The target is virginiamycin A acetyltransferase.

Target sequence: MNIPDKNTLFPLANYDRLCFLKNIIKNPNIYVGDYTYYDNFEDVANFEKNVKYHFDFICDQLIIGKFCMIASGVTFIMNGANHLSNSISAYPFAIFGKDWQHAMNGKTYPTKGNTVVVNYVWIGYNATIMPGVTIGDGTIIASNATVTKDVPPYTIAISHNGRLI

Starting minibinder: SIFKLGDRRVQVVEESPGKYRVFILDKDGNPVPGSPLALQLFLAFNSAKGDPEIVETVKRIAESSKSAQEFNRKYARYAKENGYDDFLDS

Predicted structure:
Amino acid sequence: MNIPDKNTLFPLANYDRLCFLKNIIKNPNIYVGDYTYYDNFEDVANFEKNVKYHFDFICDQLIIGKFCMIASGVTFIMNGANHLSNSISAYPFAIFGKDWQHAMNGKTYPTKGNTVVVNYVWIGYNATIMPGVTIGDGTIIASNATVTKDVPPYTIAISHNGRLI
Amino acid sequence: SIFKLGDRRVQVVEESPGKYRVFILDKDGNPVPGSPLALQLFLAFNSAKGDPEIVETVKRIAESSKSAQEFNRKYARYAKENGYDDFLDS
Repeated sequence: MNIPDKNTLFPLANYDRLCFLKNIIKNPNIYVGDYTYYDNFEDVANFEKNVKYHFDFICDQLIIGKFCMIASGVTFIMNGANHLSNSISAYPFAIFGKDWQHAMNGKTYPTKGNTVVVNYVWIGYNATIMPGVTIGDGTIIASNATVTKDVPPYTIAISHNGRLI
Repeated sequence: SIFKLGDRRVQVVEESPGKYRVFILDKDGNPVPGSPLALQLFLAFNSAKGDPEIVETVKRIAESSKSAQEFNRKYARYAKENGYDDFLDS
């Protein structure tokens, strides 16, 4: 019978599918605000496995605010997925892996900036968040949506045939 | 007290002054375990810290909502407009 401490891992008794997300984050480039929860059908520890192409040498940040709800299957695509500018366009960054610095030979890796989810955002089942977008306060991202550009606050972003409107 | 949020029956109990428990009830009146909606409402009601005007407003927002997502969006706007976004941190 307690007000959940923001440092509690599993705030619902006997329900370990839902956690306060900040308390499982290990990557120093992922920031999560208090009381944001993550629900995962299998294991909440899988959150960071769903942050794709997030490479240390790029150092881009995923920033998630307070009181957000993140559903199962949500994927964040970080800047490691971007195509190289001024180079051979057939090579996505992910092919190089940890050899990126050698392959780039001093060139700057293309980035769309940090990904920001502000406060009170609901991200529905299986949604995909592309690199460098900002999702404003109180926004609902529908299940299966793909977010390719910034979403204003208090908006309902729906997918039509896998496109964000 | 008991009210509806969309198709869900919600029970809110003031356990002590300004401290609330929230349950989502099934068709037989039994609490549904592991309810993310209950957690969402629990955080909202307890963020009121016993202010009866805020508690009534949270209840009104919940009663006017058709889904957990709609409640979240309406509550987020209310909380931002009234400066409650740091409420649980203080």

All structures and changes in binding described here were predicted by computation, and none was measured.

## Candidate 1: R73K/K80Q

R73K/K80Q brought a decline in predicted affinity from the starting design, which remained the lead. On the binder's third helix, R73 had lain against target I140, Y154 and I156, and K80 had formed a salt bridge with target D137. The variant could not be placed confidently on the target. Glutamine cannot form that salt bridge, and lysine offers less packing surface than arginine, so either edit could have been responsible.

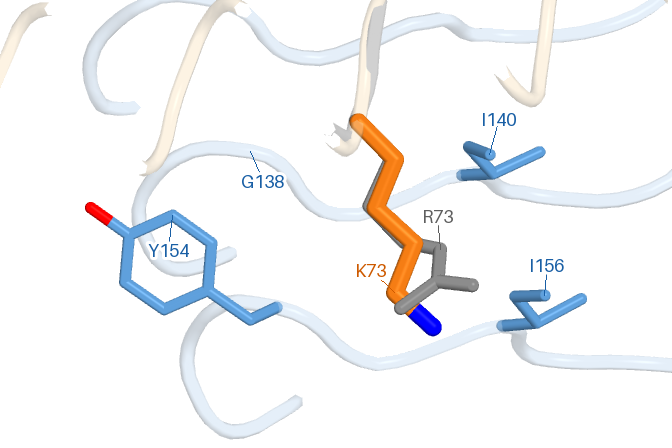
R73K near target I140, Y154 and I156, with the old side chain in gray, the new one in orange and target residues in blue. These views use one predicted model apiece and draw its polar contacts as dashes; a bond that most other predictions lack is treated as absent in the text.

## Candidate 2: R73M

R73M likely made the binder tighter, and this candidate became the current lead. Methionine kept arginine's contacts with target I140, Y154 and I156 and added T155. That patch is largely nonpolar, so a flexible, uncharged side chain probably covered it without the cost of partly burying a charge.

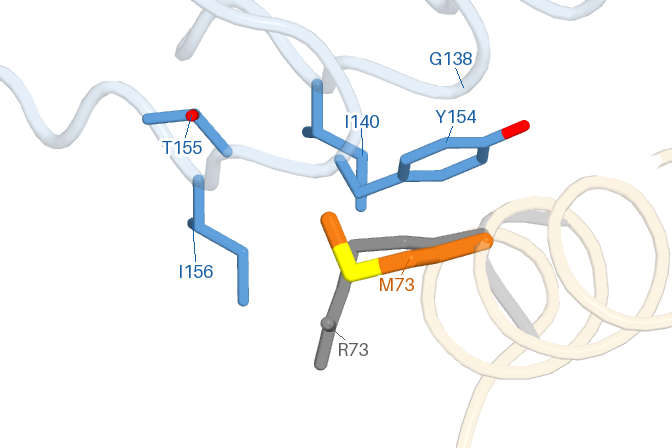
R73M with target I140, Y154, T155 and I156.

## Candidate 3: Q40I

Introduced into the current lead, Q40I was a predicted improvement and was carried forward. In the binder's first helix, Q40 had only grazed target Y37 and W122, whereas isoleucine packed against both and reached M69. Binder N72 also picked up target M69, while binder M73 lost target I156. A compact hydrocarbon presumably suited these aromatic and methionine neighbors better than a polar amide.

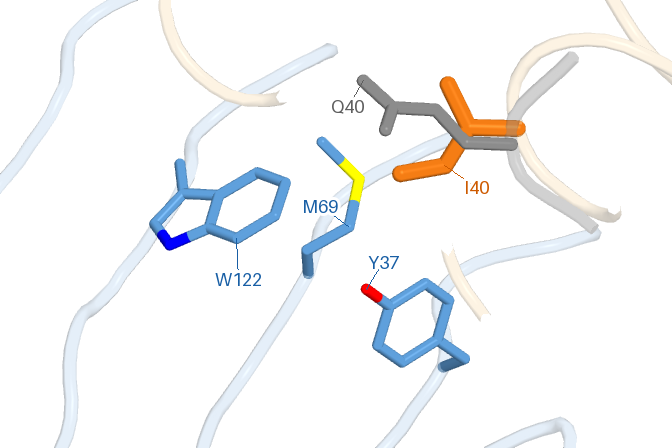
Q40I with target Y37, M69 and W122.

## Candidate 4: G34A/F42I

With G34A/F42I, computed affinity improved over the current lead, and both edits were kept. Binder position 34, in a loop, touched the target only lightly as either residue. In the first helix, F42 had rested on target I3 and P4; isoleucine instead met M1, N2 and I3, and binder R21 gained a hydrogen bond to target N2. The smaller side chain may have let the target's N-terminus settle more snugly, although neither edit was tested alone.

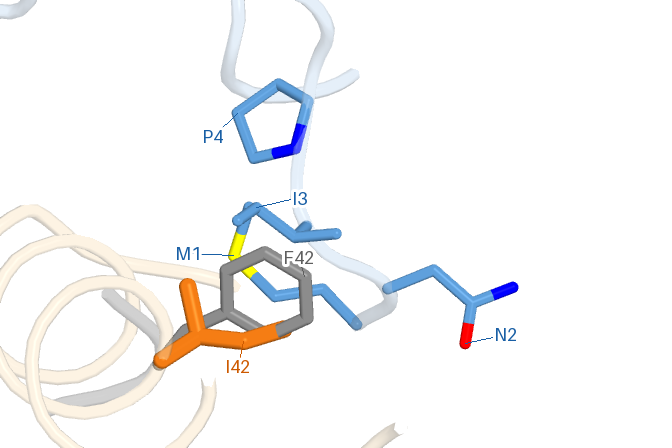
F42I with target M1, N2, I3 and P4.

## Candidate 5: L39F/I42Y/N72M/R77D

The L39F/I42Y/N72M/R77D edits severely compromised predicted affinity, and were discarded. No reliable complex emerged, leaving only the old contacts to reason from. Binder L39 had packed against target P4, P11 and F20, and binder I42 against the N-terminus, where larger rings may have been crowded. Methionine could not reproduce the hydrogen bond from binder N72 to the target's Y120 backbone, and aspartate shortened and reversed the charge of a side chain resting on target Y154. The blame could not be divided among them.

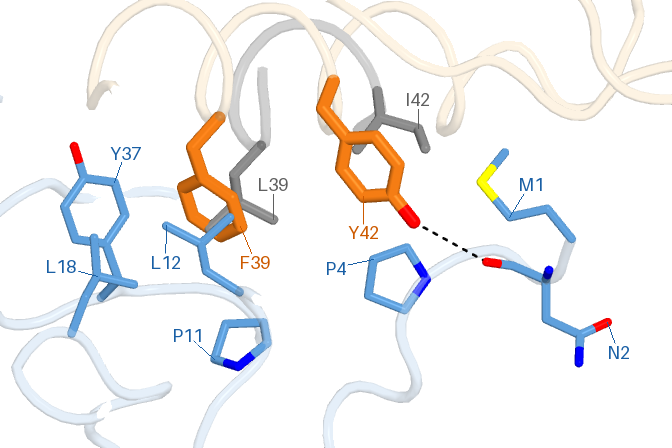
L39F and I42Y with target residues including M1, N2, P4, P11, L12 and Y37.

## Candidate 6: S35P/P36A/L43A/M73R

For S35P/P36A/L43A/M73R, the prediction was a steep decline, so the current lead stood. Here too the binding arrangement was uncertain. Binder S35 had hardly engaged the target, but P36 had covered target L12, Y15 and L18, and binder L43 had covered target I3, Y35 and F67. The two alanines probably removed useful nonpolar surface, while M73R undid an earlier gain.

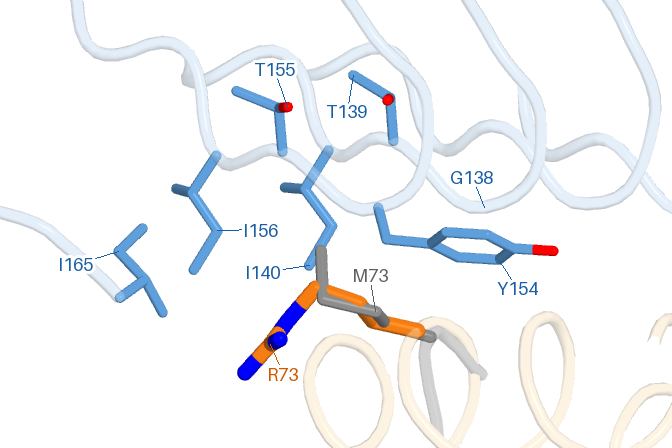
M73R with target residues including I140, Y154, T155 and I156.

## Candidate 7: Y20R

Y20R likely left the binder neither tighter nor looser, and was not adopted. On the binder's third strand, tyrosine had merely brushed target M1 and I3, and arginine brushed only M1. So marginal a position apparently had little to gain or lose from a charge.

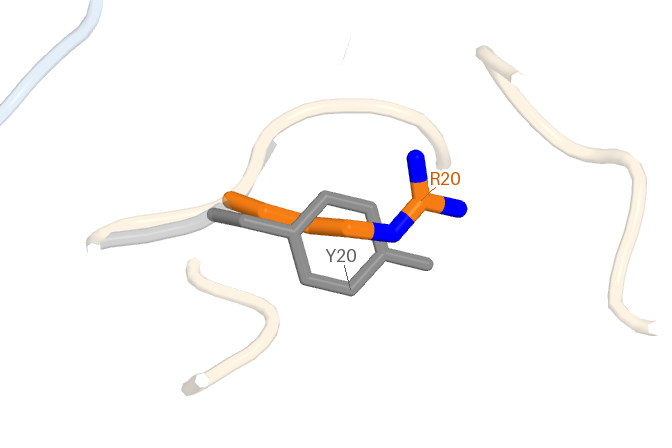
Y20R, with no target residue close enough to be drawn.

## Candidate 8: I40W

Placed in the current lead, I40W was a major setback for predicted binding and was dropped. Tryptophan retained target Y37 and M69 and reached F67 and C68, but lost W122. Nearby, binder P36 lost target L12 and binder L39 lost target P11. The indole was probably too bulky for the site, gaining contacts of its own while unseating the first helix's neighboring side chains.

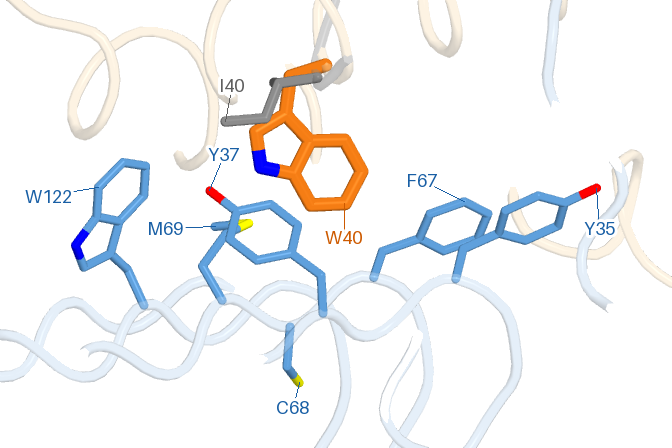
I40W with target Y37, F67, C68, M69 and W122.

## Candidate 9: L88E

With L88E, modelled affinity stayed about level, and the current lead was unchanged. In the binder's fourth helix, leucine had packed against target I3, Y35 and F67; glutamate made no lasting contact, and binder D89 lost its salt bridge to target K66. Binder F87, however, came against target F67, which may have compensated.

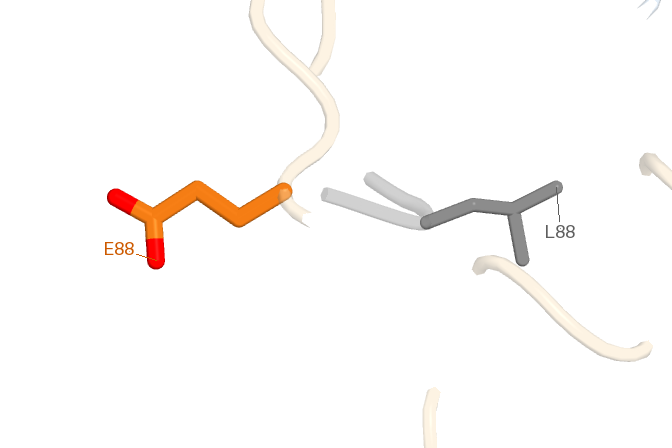
L88E, with the old binder laid onto the new pose and no target residue near enough to draw.

## Candidate 10: I40F/D89Y

The I40F/D89Y pair sharply reduced expected affinity and was not kept. Phenylalanine touched the same target residues as isoleucine, Y37, M69 and W122, though binder P36 lost target Y15. At binder position 89, tyrosine gave up salt bridges to target K6 and K66 for glancing contacts, while also removing a like charge near target D34. Since the preceding candidate had lost the K66 bridge at little apparent cost, ring bulk at position 40 was a reasonable suspect, but was not isolated here.

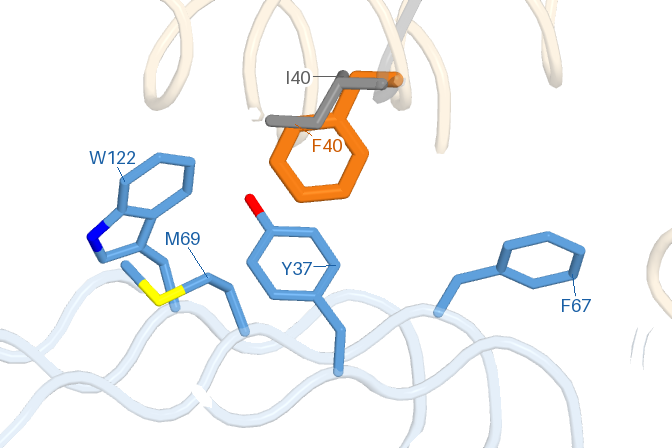
I40F with target Y37, F67, M69 and W122.

## Candidate 11: Q69D/M73Q

Q69D/M73Q produced a large fall in predicted affinity, leaving the current lead in place. The variant had no dependable docked structure. Binder Q69 had lain across target W122 and I140, with binder M73 on the adjoining I140, Y154 and T155. A short carboxylate and a polar amide probably made a poor cover for this mostly hydrophobic surface.

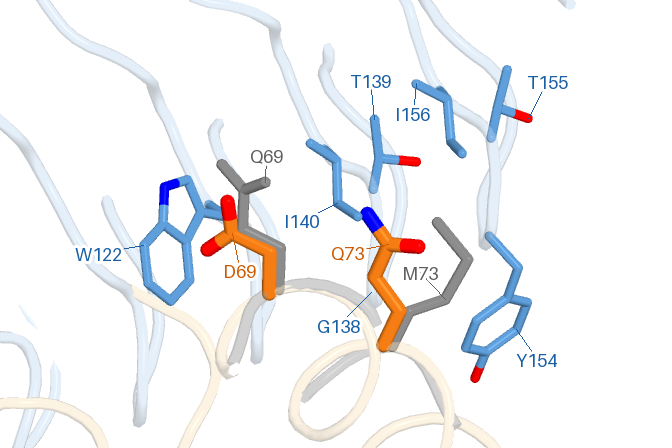
Q69D and M73Q near target W122, I140, Y154 and I156, with the variant laid onto the earlier design's pose.

## Candidate 12: N46D

N46D likely made no real difference to binding, and was left out. Both side chains, in the binder's first helix, packed against target I3, and the hydrogen bond to target N2 passed from binder R21 to binder E15. The contact at position 46 seemed to depend on size more than charge.

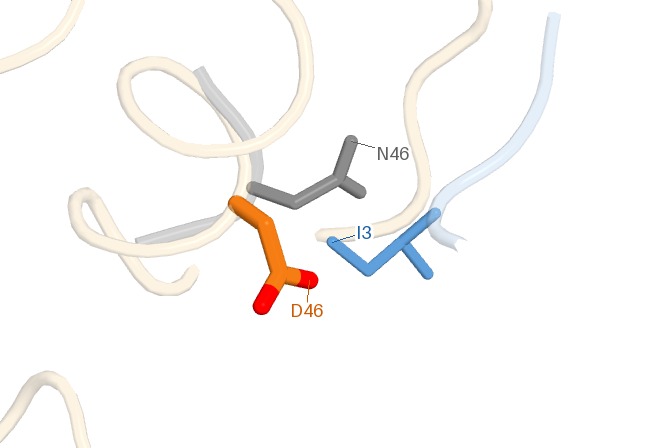
N46D beside target I3.

## Candidate 13: E15T/V22L/M73F/D86Q

Introduced together, E15T/V22L/M73F/D86Q improved predicted binding and gave a new current lead. Phenylalanine kept methionine's contacts with target I140, Y154 and T155 and recovered I156. Binder L22 preserved the backbone hydrogen bond to target M1, binder T15 lost a faint contact with target N2, and binder Q86 gave up a salt bridge to target K66. Broader coverage of the nonpolar patch by F73 was a plausible source of the gain, though the four edits were never separated.

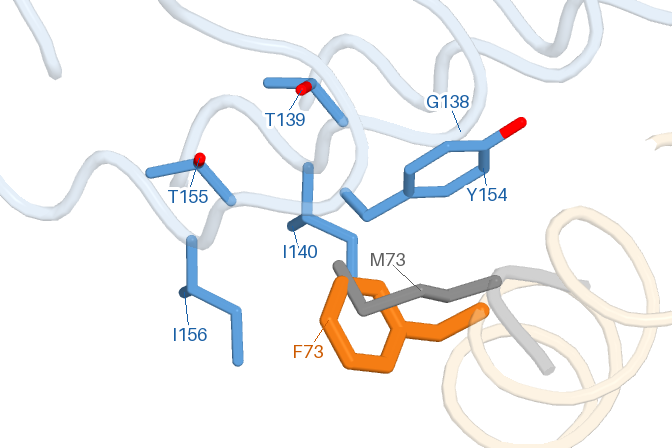
M73F with target I140, Y154, T155 and I156.

## Candidate 14: R21N/F73K/Y75F/R77K

With R21N/F73K/Y75F/R77K, computed affinity was greatly diminished, and the current lead was retained. The binder adopted a different pose, in which its N21 met target G113 and N114 in place of N2. Binder positions 73, 75 and 77 all lost steady contact, abandoning the surface around target Y120, I140 and Y154. Lysine on the hydrophobic patch may have contributed, but any of the edits could have driven the move.

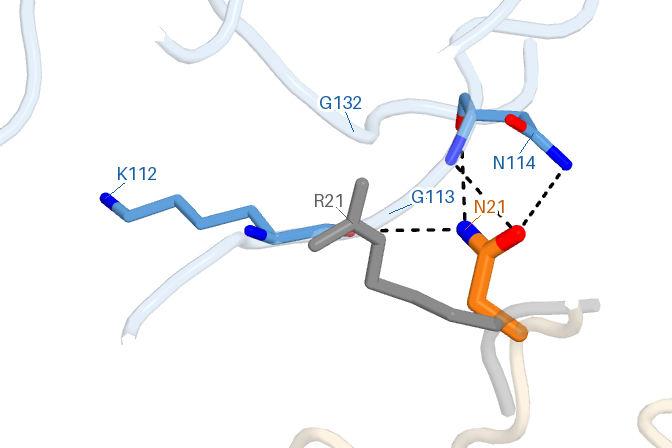
R21N near target K112, G113, N114 and G132, with the old binder laid onto the new pose.

## Candidate 15: Y20N

The Y20N edit left predicted affinity essentially intact, and was not taken up. Asparagine only skimmed target M1, N2 and I3. As with arginine, the result suggested that this binder side chain mattered little to the interface.

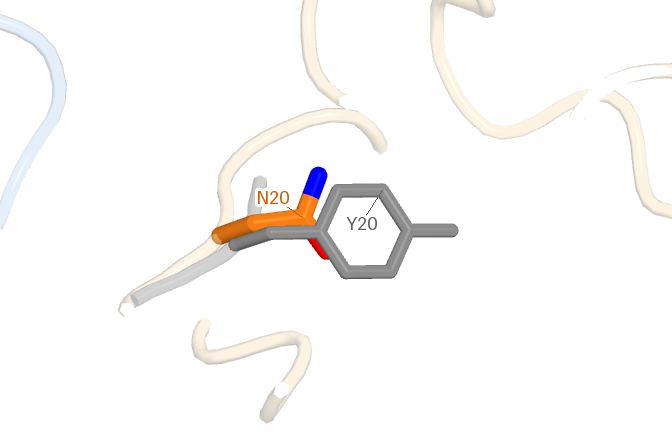
Y20N, with no target residue within drawing range.

## What the predictions favor

The best design was candidate 13, carrying E15T/V22L/G34A/Q40I/F42I/M73F/D86Q relative to the start. It had a confidently modelled interface and far better predicted binding than the starting design.

Final sequence: SIFKLGDRRVQVVETSPGKYRLFILDKDGNPVPASPLALILILAFNSAKGDPEIVETVKRIAESSKSAQEFNFKYARYAKENGYDQFLDS

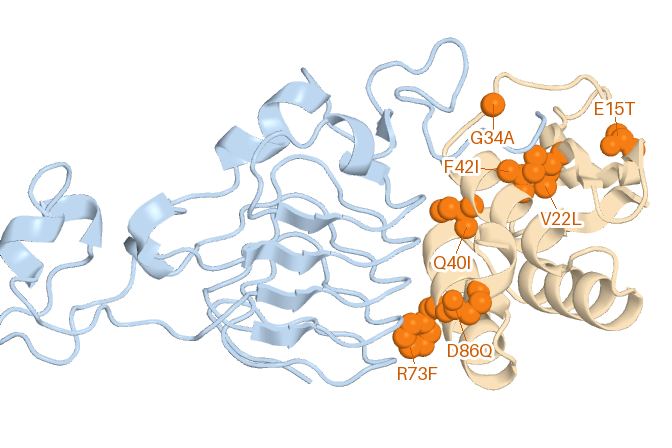
The whole final complex, with the target in pale blue, the binder in pale orange and side chains that differ from the start as orange spheres.

The predictions favored a largely hydrophobic interface carried by the binder's first and third helices. The clearest preferences were for methionine or phenylalanine at binder position 73, over target I140, Y154 and I156, and a compact isoleucine at binder position 40, against target Y37 and W122. Every candidate that introduced a charged or polar residue at 73, or an aromatic ring at 40, fared worse, though mostly alongside other edits.

With less direct evidence, the models favored keeping binder P36, L39, I42 and L43 as modest nonpolar side chains against the target's N-terminal region, Y35 and F67. They also favored retaining binder Q69 across target W122 and I140, and the hydrogen bond from binder N72 to the target's Y120 backbone. Binder R21 and the L22 backbone held target N2 and M1, and binder K80 and D89 paired with target D137 and K66, although several peripheral salt bridges appeared dispensable. Binder positions 20, 46 and 88 tolerated charge without predicted benefit. The changes to avoid were those that crowded or pared back the first helix's contacts, or made the third helix's packing residues more polar.